Nanobody substitutions against a Flavobacteriaceae ACT domain-containing protein

Target sequence, possibly a single domain of the protein: MNEELSKVVVTLNNKKGIDGLLNTAERFGATQITNYEGIGGRPVFEFSIVAAKEDKFAAALKSEFVDVTAKK

Starting nanobody (VHH) binder: QVQLVESGGGLVQAGGSLRLSCAASGSTSNILNMGWYRQAPGKQRELVAVITSDGITKYADSVEGRSTISSDNAKNTVYLQLSSLKPEDTAVYYCNANVYERRGGLHQVNYWGQGTQVTVSS

The predicted pose of the binder on its target:
């Protein structure tokens, strides 16, 4: 069955959150596409996720991390 | 441990081209992606381009359309082709490798090269 995929770009405040982010992504079935350092040296991760789970994933990130962004 | 060695920098006139190379050695089997960053005097280090082990690329807006990142996986080497160079591209270019380490779950470590100077004269 083909399901619609969505891309979520996540920016963390600092590197200490990376392990937690990867654990949360696993819980929601989000697959890491790539990662790099963004503005200010902030870690950025791009994930692929089933579109139906995108909002719950973004909400979990905002609940679990300080000063995180999660956008399409 | 991963060691990164950059080469290919130098002095070039505006409008010219350069190809940067970065060879990775050491424990290279778990490299997730490699990329190039640059830092001009008085500025923060910024992304130029990144390529994943399965070939997915990302470019900074400032170099999109003027740069190509590529890899030779057999040699653990990545290349950055820069064209239509401008004086504002003058910077030290650093190679980066992001490496997976399986200690205590999902852990990623960054390694950096020593940098190669690119100078674009007007």
């Amino acid at each position: 069955m083909n399901e619609e995929l969505s891309k979520v770009v996540v920016t963390l405040n600092n590197k200490k959150g990376i392990d937690g982010l990867l654990n949360t992504a696993e819980r929601f079935g989000a697959t890491q596409i790539t990662n790099y350092e963004g503005i200010g040296g902030r870690p950025v991760f791009e994930f692929s996720i089933v579109a139906a789970k995108e909002d719950k994933f973004a909400a979990a990130l905002k609940s679990e991390f300080v000063d995180v962004t999660a956008k399409k | 441990q991963v060691q990164l060695v950059e080469s290919g920098g130098g002095l070039v006139q505006a409008g010219g081209s350069l190809r940067l190379s970065c060879a990775a050695s050491g424990s290279t089997s778990n490299i997730l992606n490699m990329g190039w960053y640059r830092q001009a005097p008085g500025k923060q280090r910024e992304l130029v381009a990144v390529i994943t082990s399965d070939g997915i690329t990302k470019y900074a807006d400032s170099v999109e359309g003027r740069s190509t990142i590529s890899s030779d996986n057999a040699k653990n080497t990545v290349y950055l082709q820069l064209s239509s160079l401008k004086p504002e591209d003058t910077a030290v270019y650093y190679c980066n490798a992001n490496v997976y380490e399986r200690r205590g779950g999902l852990h990623q470590v960054n390694y950096w090269g020593q940098g190669t100077q690119v100078t674009v004269s007007s």

The site spanned the target's strand residues Gln32 to Glu37, the strand residue Glu46, and a helix bearing Asp19 and Leu22. The binder's CDR1, CDR2 and framework met the strands, while CDR3 also reached the helix. Numbering is sequential along each chain and follows no antibody scheme.

All structures and outcomes were computed, and nothing was measured in the lab. Each round compared one substitution with the reference, the best design up to that point.

Round 1. Histidine went in place of the binder's Asn33, a CDR1 residue that hydrogen-bonded to target Asn35. Relative to the reference, predicted binding was greatly impaired, and Asn33 stayed. The variant could not be placed reliably on the target. The larger ring may have been unable to reproduce the amide's hydrogen-bond geometry.

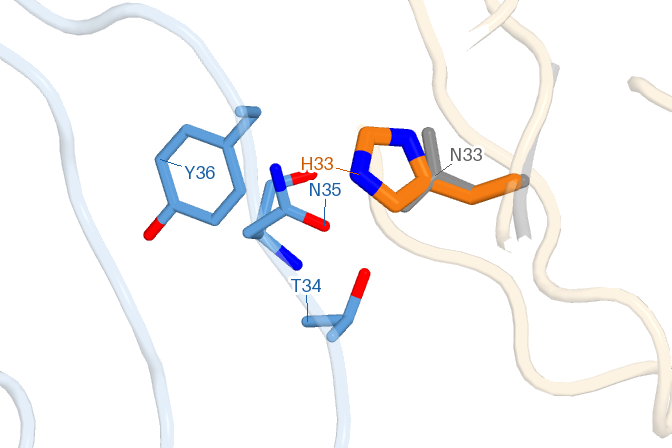
Histidine (orange) in place of binder Asn33 (gray), overlaid on the reference pose, with target Thr34, Asn35 and Tyr36 in blue. The close-ups each come from a single predicted structure, whose polar contacts are dashed; the text goes by what most predictions agree on, which may be fewer bonds.

Round 2. Aspartate was tried in place of binder Asn33, again opposite target Asn35. The predicted call was far worse, and the substitution was dropped. No dependable pose emerged. Aspartate keeps asparagine's shape but adds a charge and cannot donate a side-chain hydrogen bond, so matching size was apparently not enough.

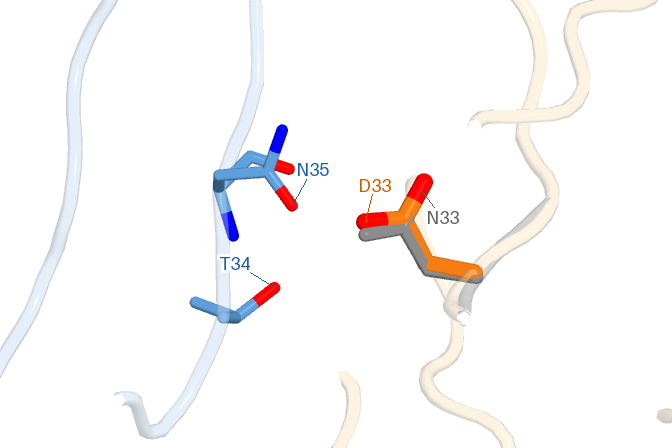
Aspartate in place of binder Asn33, overlaid on the reference pose beside target Thr34 and Asn35.

Round 3. Asparagine went in place of the binder's Ile56, which rested against target Ile33 from CDR2. The variant was predicted to bind about like the reference, which was retained. Asn56 only grazed target Ile33, suggesting that close hydrophobic packing here was dispensable.

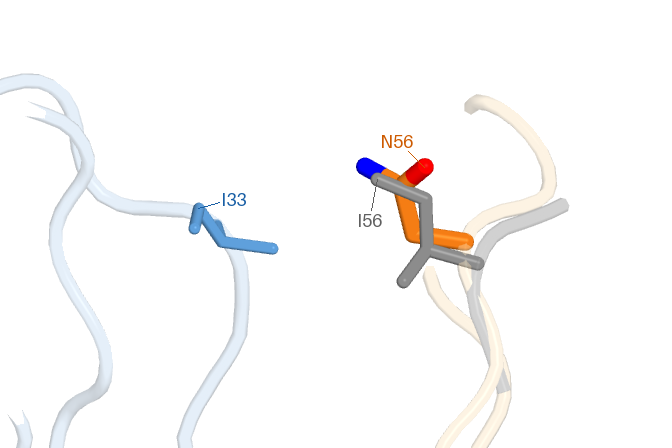
Asparagine in place of binder Ile56, with target Ile33.

Round 4. Leucine went in place of the binder's Asn98, a CDR3 residue that also hydrogen-bonded to target Asn35. Modelled binding was severely impaired, and the reference stood. The complex was too uncertain to read contacts from, but a bulkier, nonpolar side chain plausibly suited this polar spot poorly.

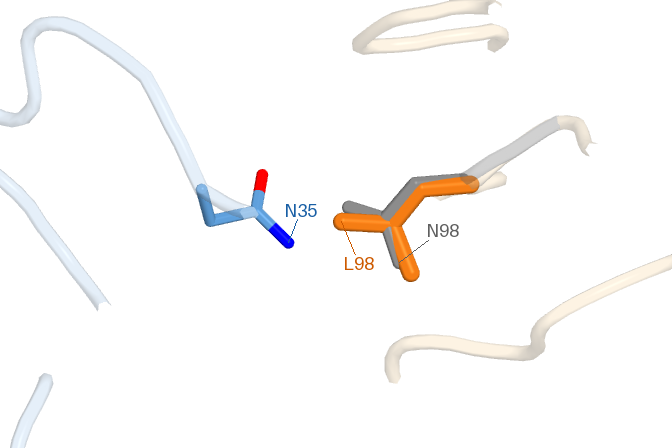
Leucine in place of binder Asn98, superimposed on the reference pose near target Asn35.

Round 5. Tyrosine was put in place of the binder's Leu106, which brushed target Asp19 from CDR3. The computed call was far worse, so leucine remained. The variant's placement was unreliable. A long, rigid ring may have been hard to accommodate beside the target helix.

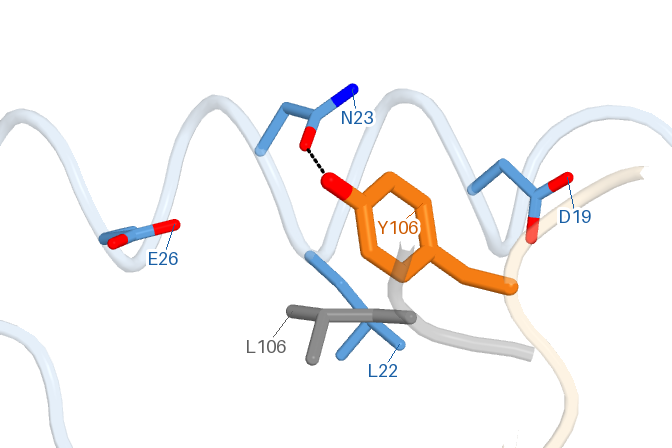
Tyrosine in place of binder Leu106, with target Asp19, Leu22, Asn23 and Glu26.

Round 6. Aspartate went in place of binder Asn98, the CDR3 partner of target Asn35. This design was expected to bind far worse than the reference and was set aside. It had no trustworthy pose. Since aspartate is about the size of asparagine, the added charge or missing amide was the likelier cause.

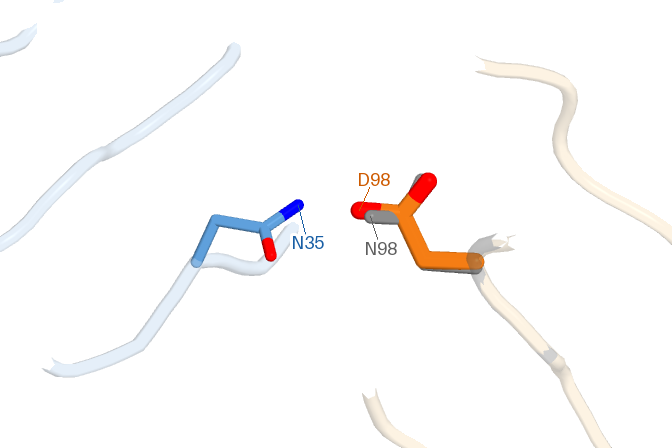
Aspartate in place of binder Asn98, overlaid on the reference pose near target Asn35.

Round 7. Phenylalanine was tried in place of binder Leu106, which lay in light contact with target Asp19. Predicted binding was heavily impaired, and the reference was kept. The pose was again uncertain. Phenylalanine lacks tyrosine's hydroxyl, so the two results pointed to the ring itself as the difficulty.

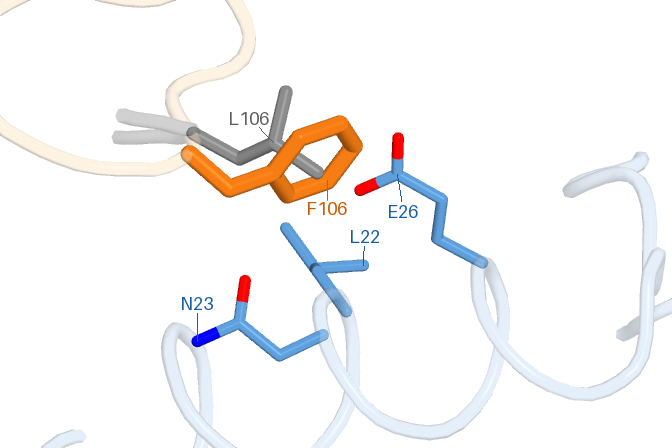
Phenylalanine in place of binder Leu106, with target Leu22, Asn23 and Glu26.

Round 8. Isoleucine went in place of the binder's Thr52, a CDR2 residue lying against target Thr34. The prediction came out far worse, and threonine stayed. No clear arrangement of the complex emerged. Both side chains are beta-branched, so the lost hydroxyl or the extra bulk probably mattered.

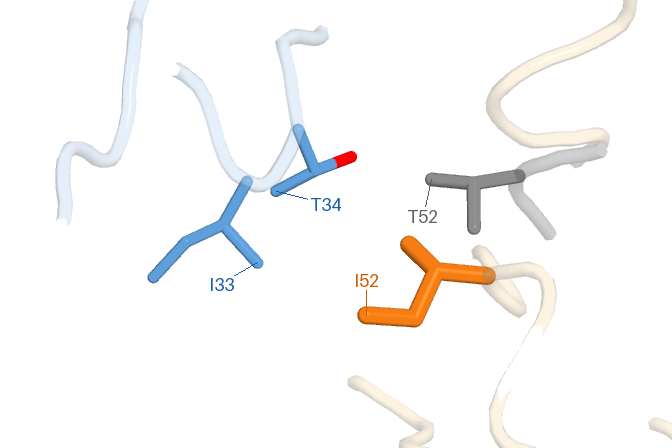
Isoleucine in place of binder Thr52, with target Ile33 and Thr34.

Round 9. Serine went in place of binder Asn33, at the hydrogen bond to target Asn35. The variant was predicted to bind far worse than the reference and was discarded. Its position was poorly defined. Serine may have been too short, and the three polar replacements together suggested a need for both the reach and the chemistry of asparagine.

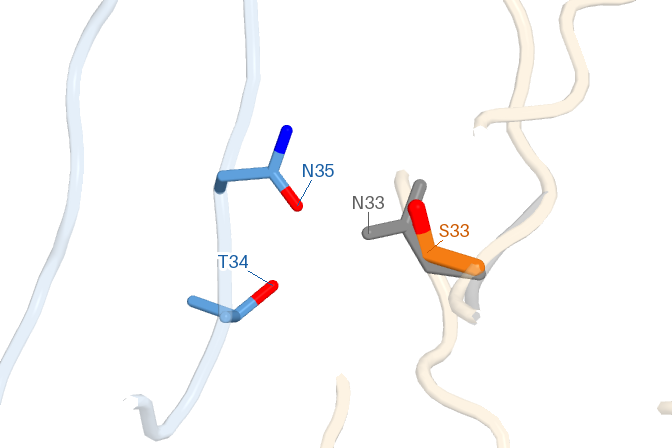
Serine in place of binder Asn33, superimposed on the reference pose beside target Thr34 and Asn35.

Round 10. Proline was put in place of binder Ile56, the neighbour of target Ile33. Computed binding was sharply impaired, leaving the reference unchanged. There was no reliable pose to inspect. Proline restricts the backbone and removes its amide hydrogen, which could have distorted CDR2 in a way asparagine did not.

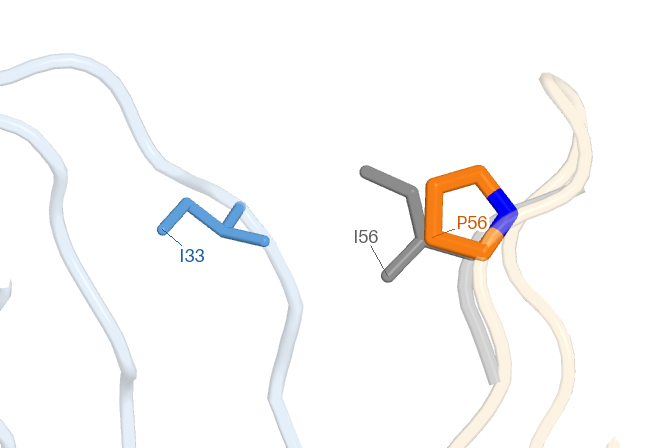
Proline in place of binder Ile56, overlaid on the reference pose near target Ile33.

Round 11. Lysine went in place of binder Ile56, again facing target Ile33. The predicted call was far worse, and isoleucine remained. The binder could not be positioned with confidence. Because polar asparagine had been tolerated, lysine's length or positive charge seemed a better explanation than lost packing.

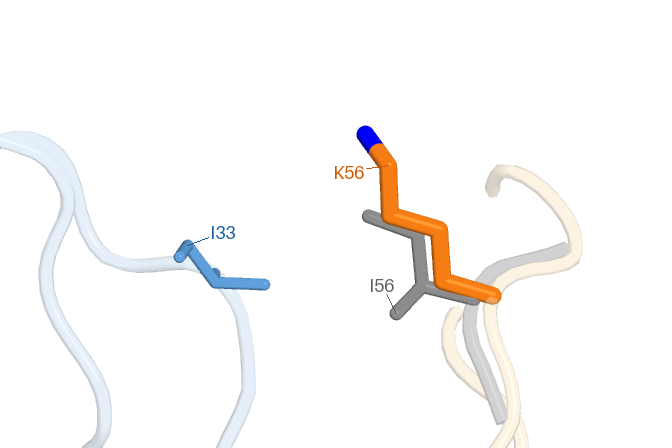
Lysine in place of binder Ile56, overlaid on the reference pose near target Ile33.

Round 12. Phenylalanine went in place of the binder's Tyr100, a CDR3 residue with no consistent target contact. The design was modelled as binding far worse than the reference and was dropped. Its pose was uncertain, and the contacts did not explain why removing one hydroxyl cost so much.

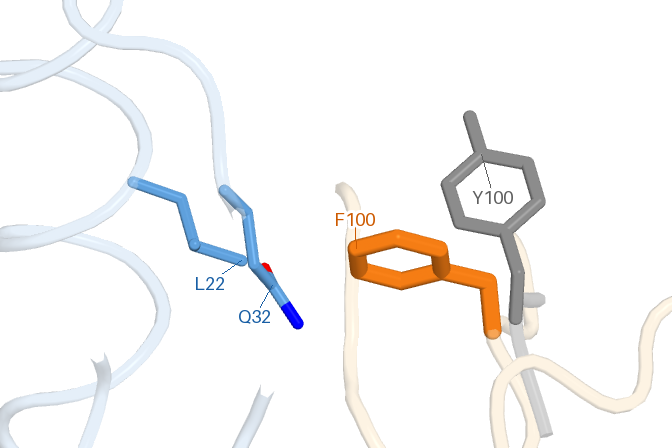
Phenylalanine in place of binder Tyr100, superimposed on the reference pose with target Leu22 and Gln32.

Round 13. Tyrosine was tried in place of the binder's Lys58 in CDR2, which lay against target Tyr36 and formed a salt bridge with target Glu46. Predicted binding was greatly impaired, so lysine stayed. No dependable complex emerged. A neutral ring cannot supply the charge pairing, which was probably the important loss.

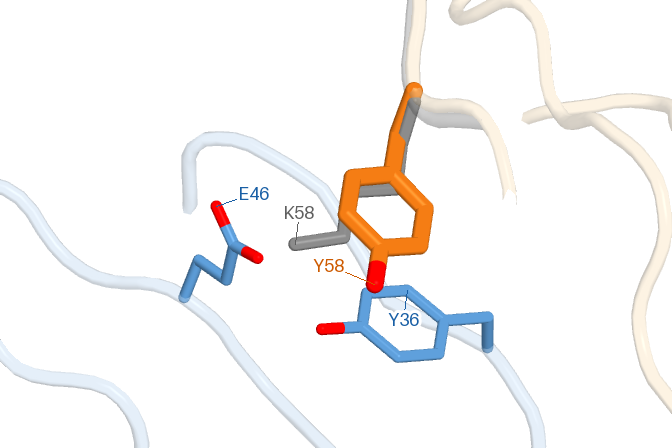
Tyrosine in place of binder Lys58, overlaid on the reference pose with target Tyr36 and Glu46.

Round 14. Glutamine went in place of binder Asn98, which hydrogen-bonded to target Asn35. The computed call was far worse, and the reference held. The variant's placement was doubtful. Glutamine keeps the amide but adds a methylene, so the position appeared to need a side chain that was short as well as neutral and polar.

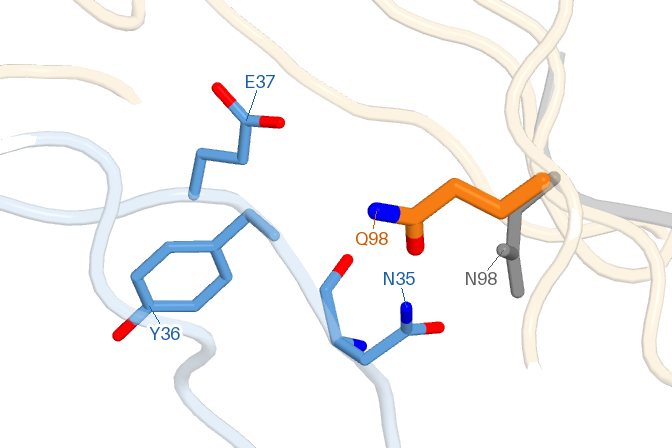
Glutamine in place of binder Asn98, overlaid on the reference pose with target Asn35, Tyr36 and Glu37.

Round 15. Phenylalanine went in place of the binder's His107, a CDR3 residue in glancing contact with target Asp19. The variant was expected to bind far worse than the reference and was not kept. It lacked a reliable pose. Histidine can donate a hydrogen bond to a carboxylate, whereas a nonpolar ring may have been a poor neighbour for one.

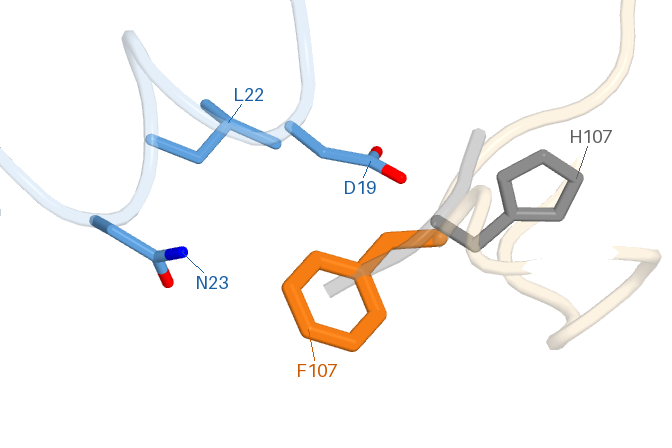
Phenylalanine in place of binder His107, superimposed on the reference pose with target Asp19, Leu22 and Asn23.

Round 16. Tyrosine went in place of the binder's Glu101, a CDR3 residue with no consistent target contact. Predicted binding was improved, and this design became the reference. Tyr101 made no lasting contact either, but other CDR3 contacts changed. Binder Arg102 gained a salt bridge with target Glu26, binder Leu106 a backbone hydrogen bond to target Asn23, and binder Gln108 packing against target Ile18. Removing a negative charge may have eased the loop's approach to the acidic helix, or tyrosine may have reshaped the loop. Binder Asn98 lost its hydrogen bond to target Asn35, hinting that its earlier sensitivity involved more than that bond.

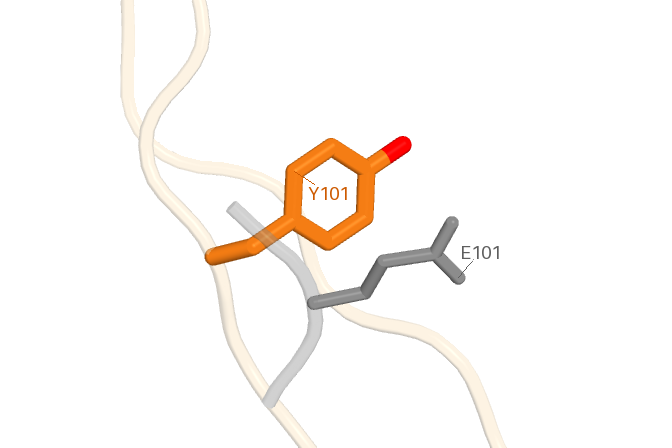
Tyrosine in place of binder Glu101, with no target residue near enough to be drawn.

Round 17. With Tyr101 carried forward, glutamine went in place of binder Tyr100, which still had no regular partner on the target. The predicted call was better, making this the new reference. Gln100 lightly touched target Leu22 and Gln32, while binder Gln108 lost a backbone hydrogen bond to target Asp19. These changes did not clearly explain the gain. A polar tip, shared by tyrosine and glutamine but absent from phenylalanine, may have mattered, although phenylalanine was tested only alongside Glu101.

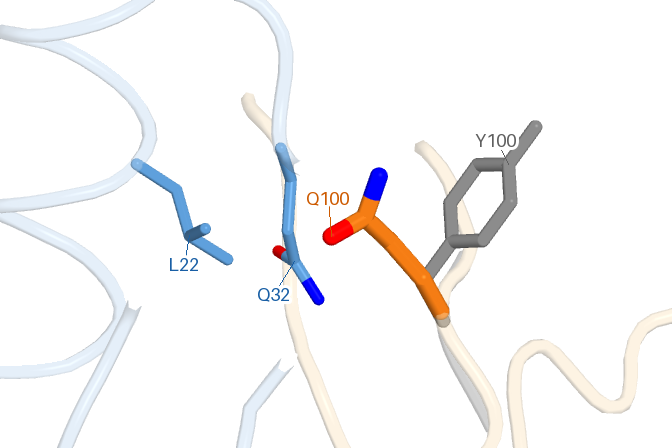
Glutamine in place of binder Tyr100, with target Leu22 and Gln32.

Round 18. Isoleucine was tried again in place of binder Thr52, against target Thr34, now in the design carrying Gln100 and Tyr101. It was predicted to bind far worse than the reference and was dropped. Ile52 still rested on target Thr34. Binder Gln100 gained packing with target Leu22 and a hydrogen bond to target Gln32, but binder Gln108 lost its packing with target Leu22 and Phe45. The larger, nonpolar side chain may have shifted how the binder sat, consistent with its cost in round 8.

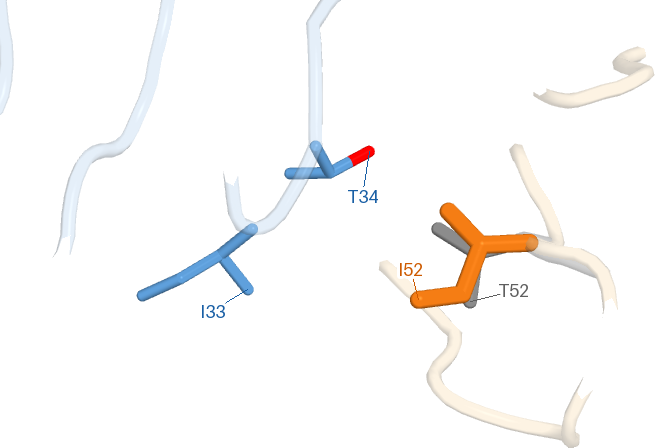
Isoleucine in place of binder Thr52, with target Ile33 and Thr34.

Round 19. Leucine went in place of binder Lys58, which packed against and hydrogen-bonded to target Tyr36 and paired with target Glu46. Modelled binding was severely impaired, and the reference stood. The pose was unreliable. Neither leucine nor the earlier tyrosine could stand in for lysine, suggesting that packing surface did not make up for the positive charge.

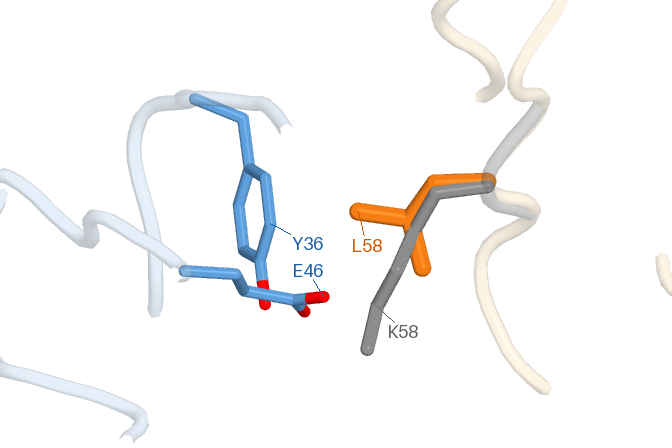
Leucine in place of binder Lys58, overlaid on the reference pose with target Tyr36 and Glu46.

The best design came from round 17 and carried glutamine in place of Tyr100 and tyrosine in place of Glu101. It was predicted to bind far better than the starting nanobody, with a confidently modelled interface.

Final binder sequence: QVQLVESGGGLVQAGGSLRLSCAASGSTSNILNMGWYRQAPGKQRELVAVITSDGITKYADSVEGRSTISSDNAKNTVYLQLSSLKPEDTAVYYCNANVQYRRGGLHQVNYWGQGTQVTVSS

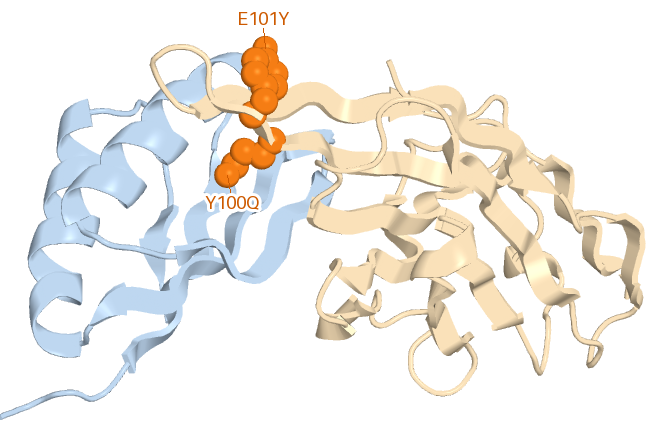
The whole final complex, with the target pale blue, the binder pale orange and the substituted binder side chains Gln100 and Tyr101 as orange spheres.

Along the target's strands, the predictions favored a short amide at binder position 33 for target Asn35, a small hydroxyl-bearing threonine at 52 against target Thr34, and a positive lysine at 58 for target Tyr36 and Glu46. Binder position 56 accepted isoleucine or asparagine beside target Ile33. In the binder's framework, Tyr37, Arg45 and Trp112 gathered around target Glu37, and Leu47 met target Tyr36. These framework residues were never varied, and Arg45 also sat near the like charge of target Lys15.

Toward the helix, the favored CDR3 paired binder Arg102 with target Glu26 and binder His107 with target Asp19. Binder Leu106 offered an aliphatic side chain to target Leu22 and a backbone hydrogen bond to target Asn23. Binder Gln108 lay against target Ile18, Leu22 and Phe45 and hydrogen-bonded to target Gln32. The predictions also favored Asn98, Gln100 and Tyr101 in the binder, although these made little direct contact in the final model.

The binder changes that the predictions argued against were replacing Asn33 or Asn98 even with close relatives, removing the charge at 58, and placing isoleucine at 52, proline or lysine at 56, tyrosine or phenylalanine at 106, or phenylalanine at 100 or 107.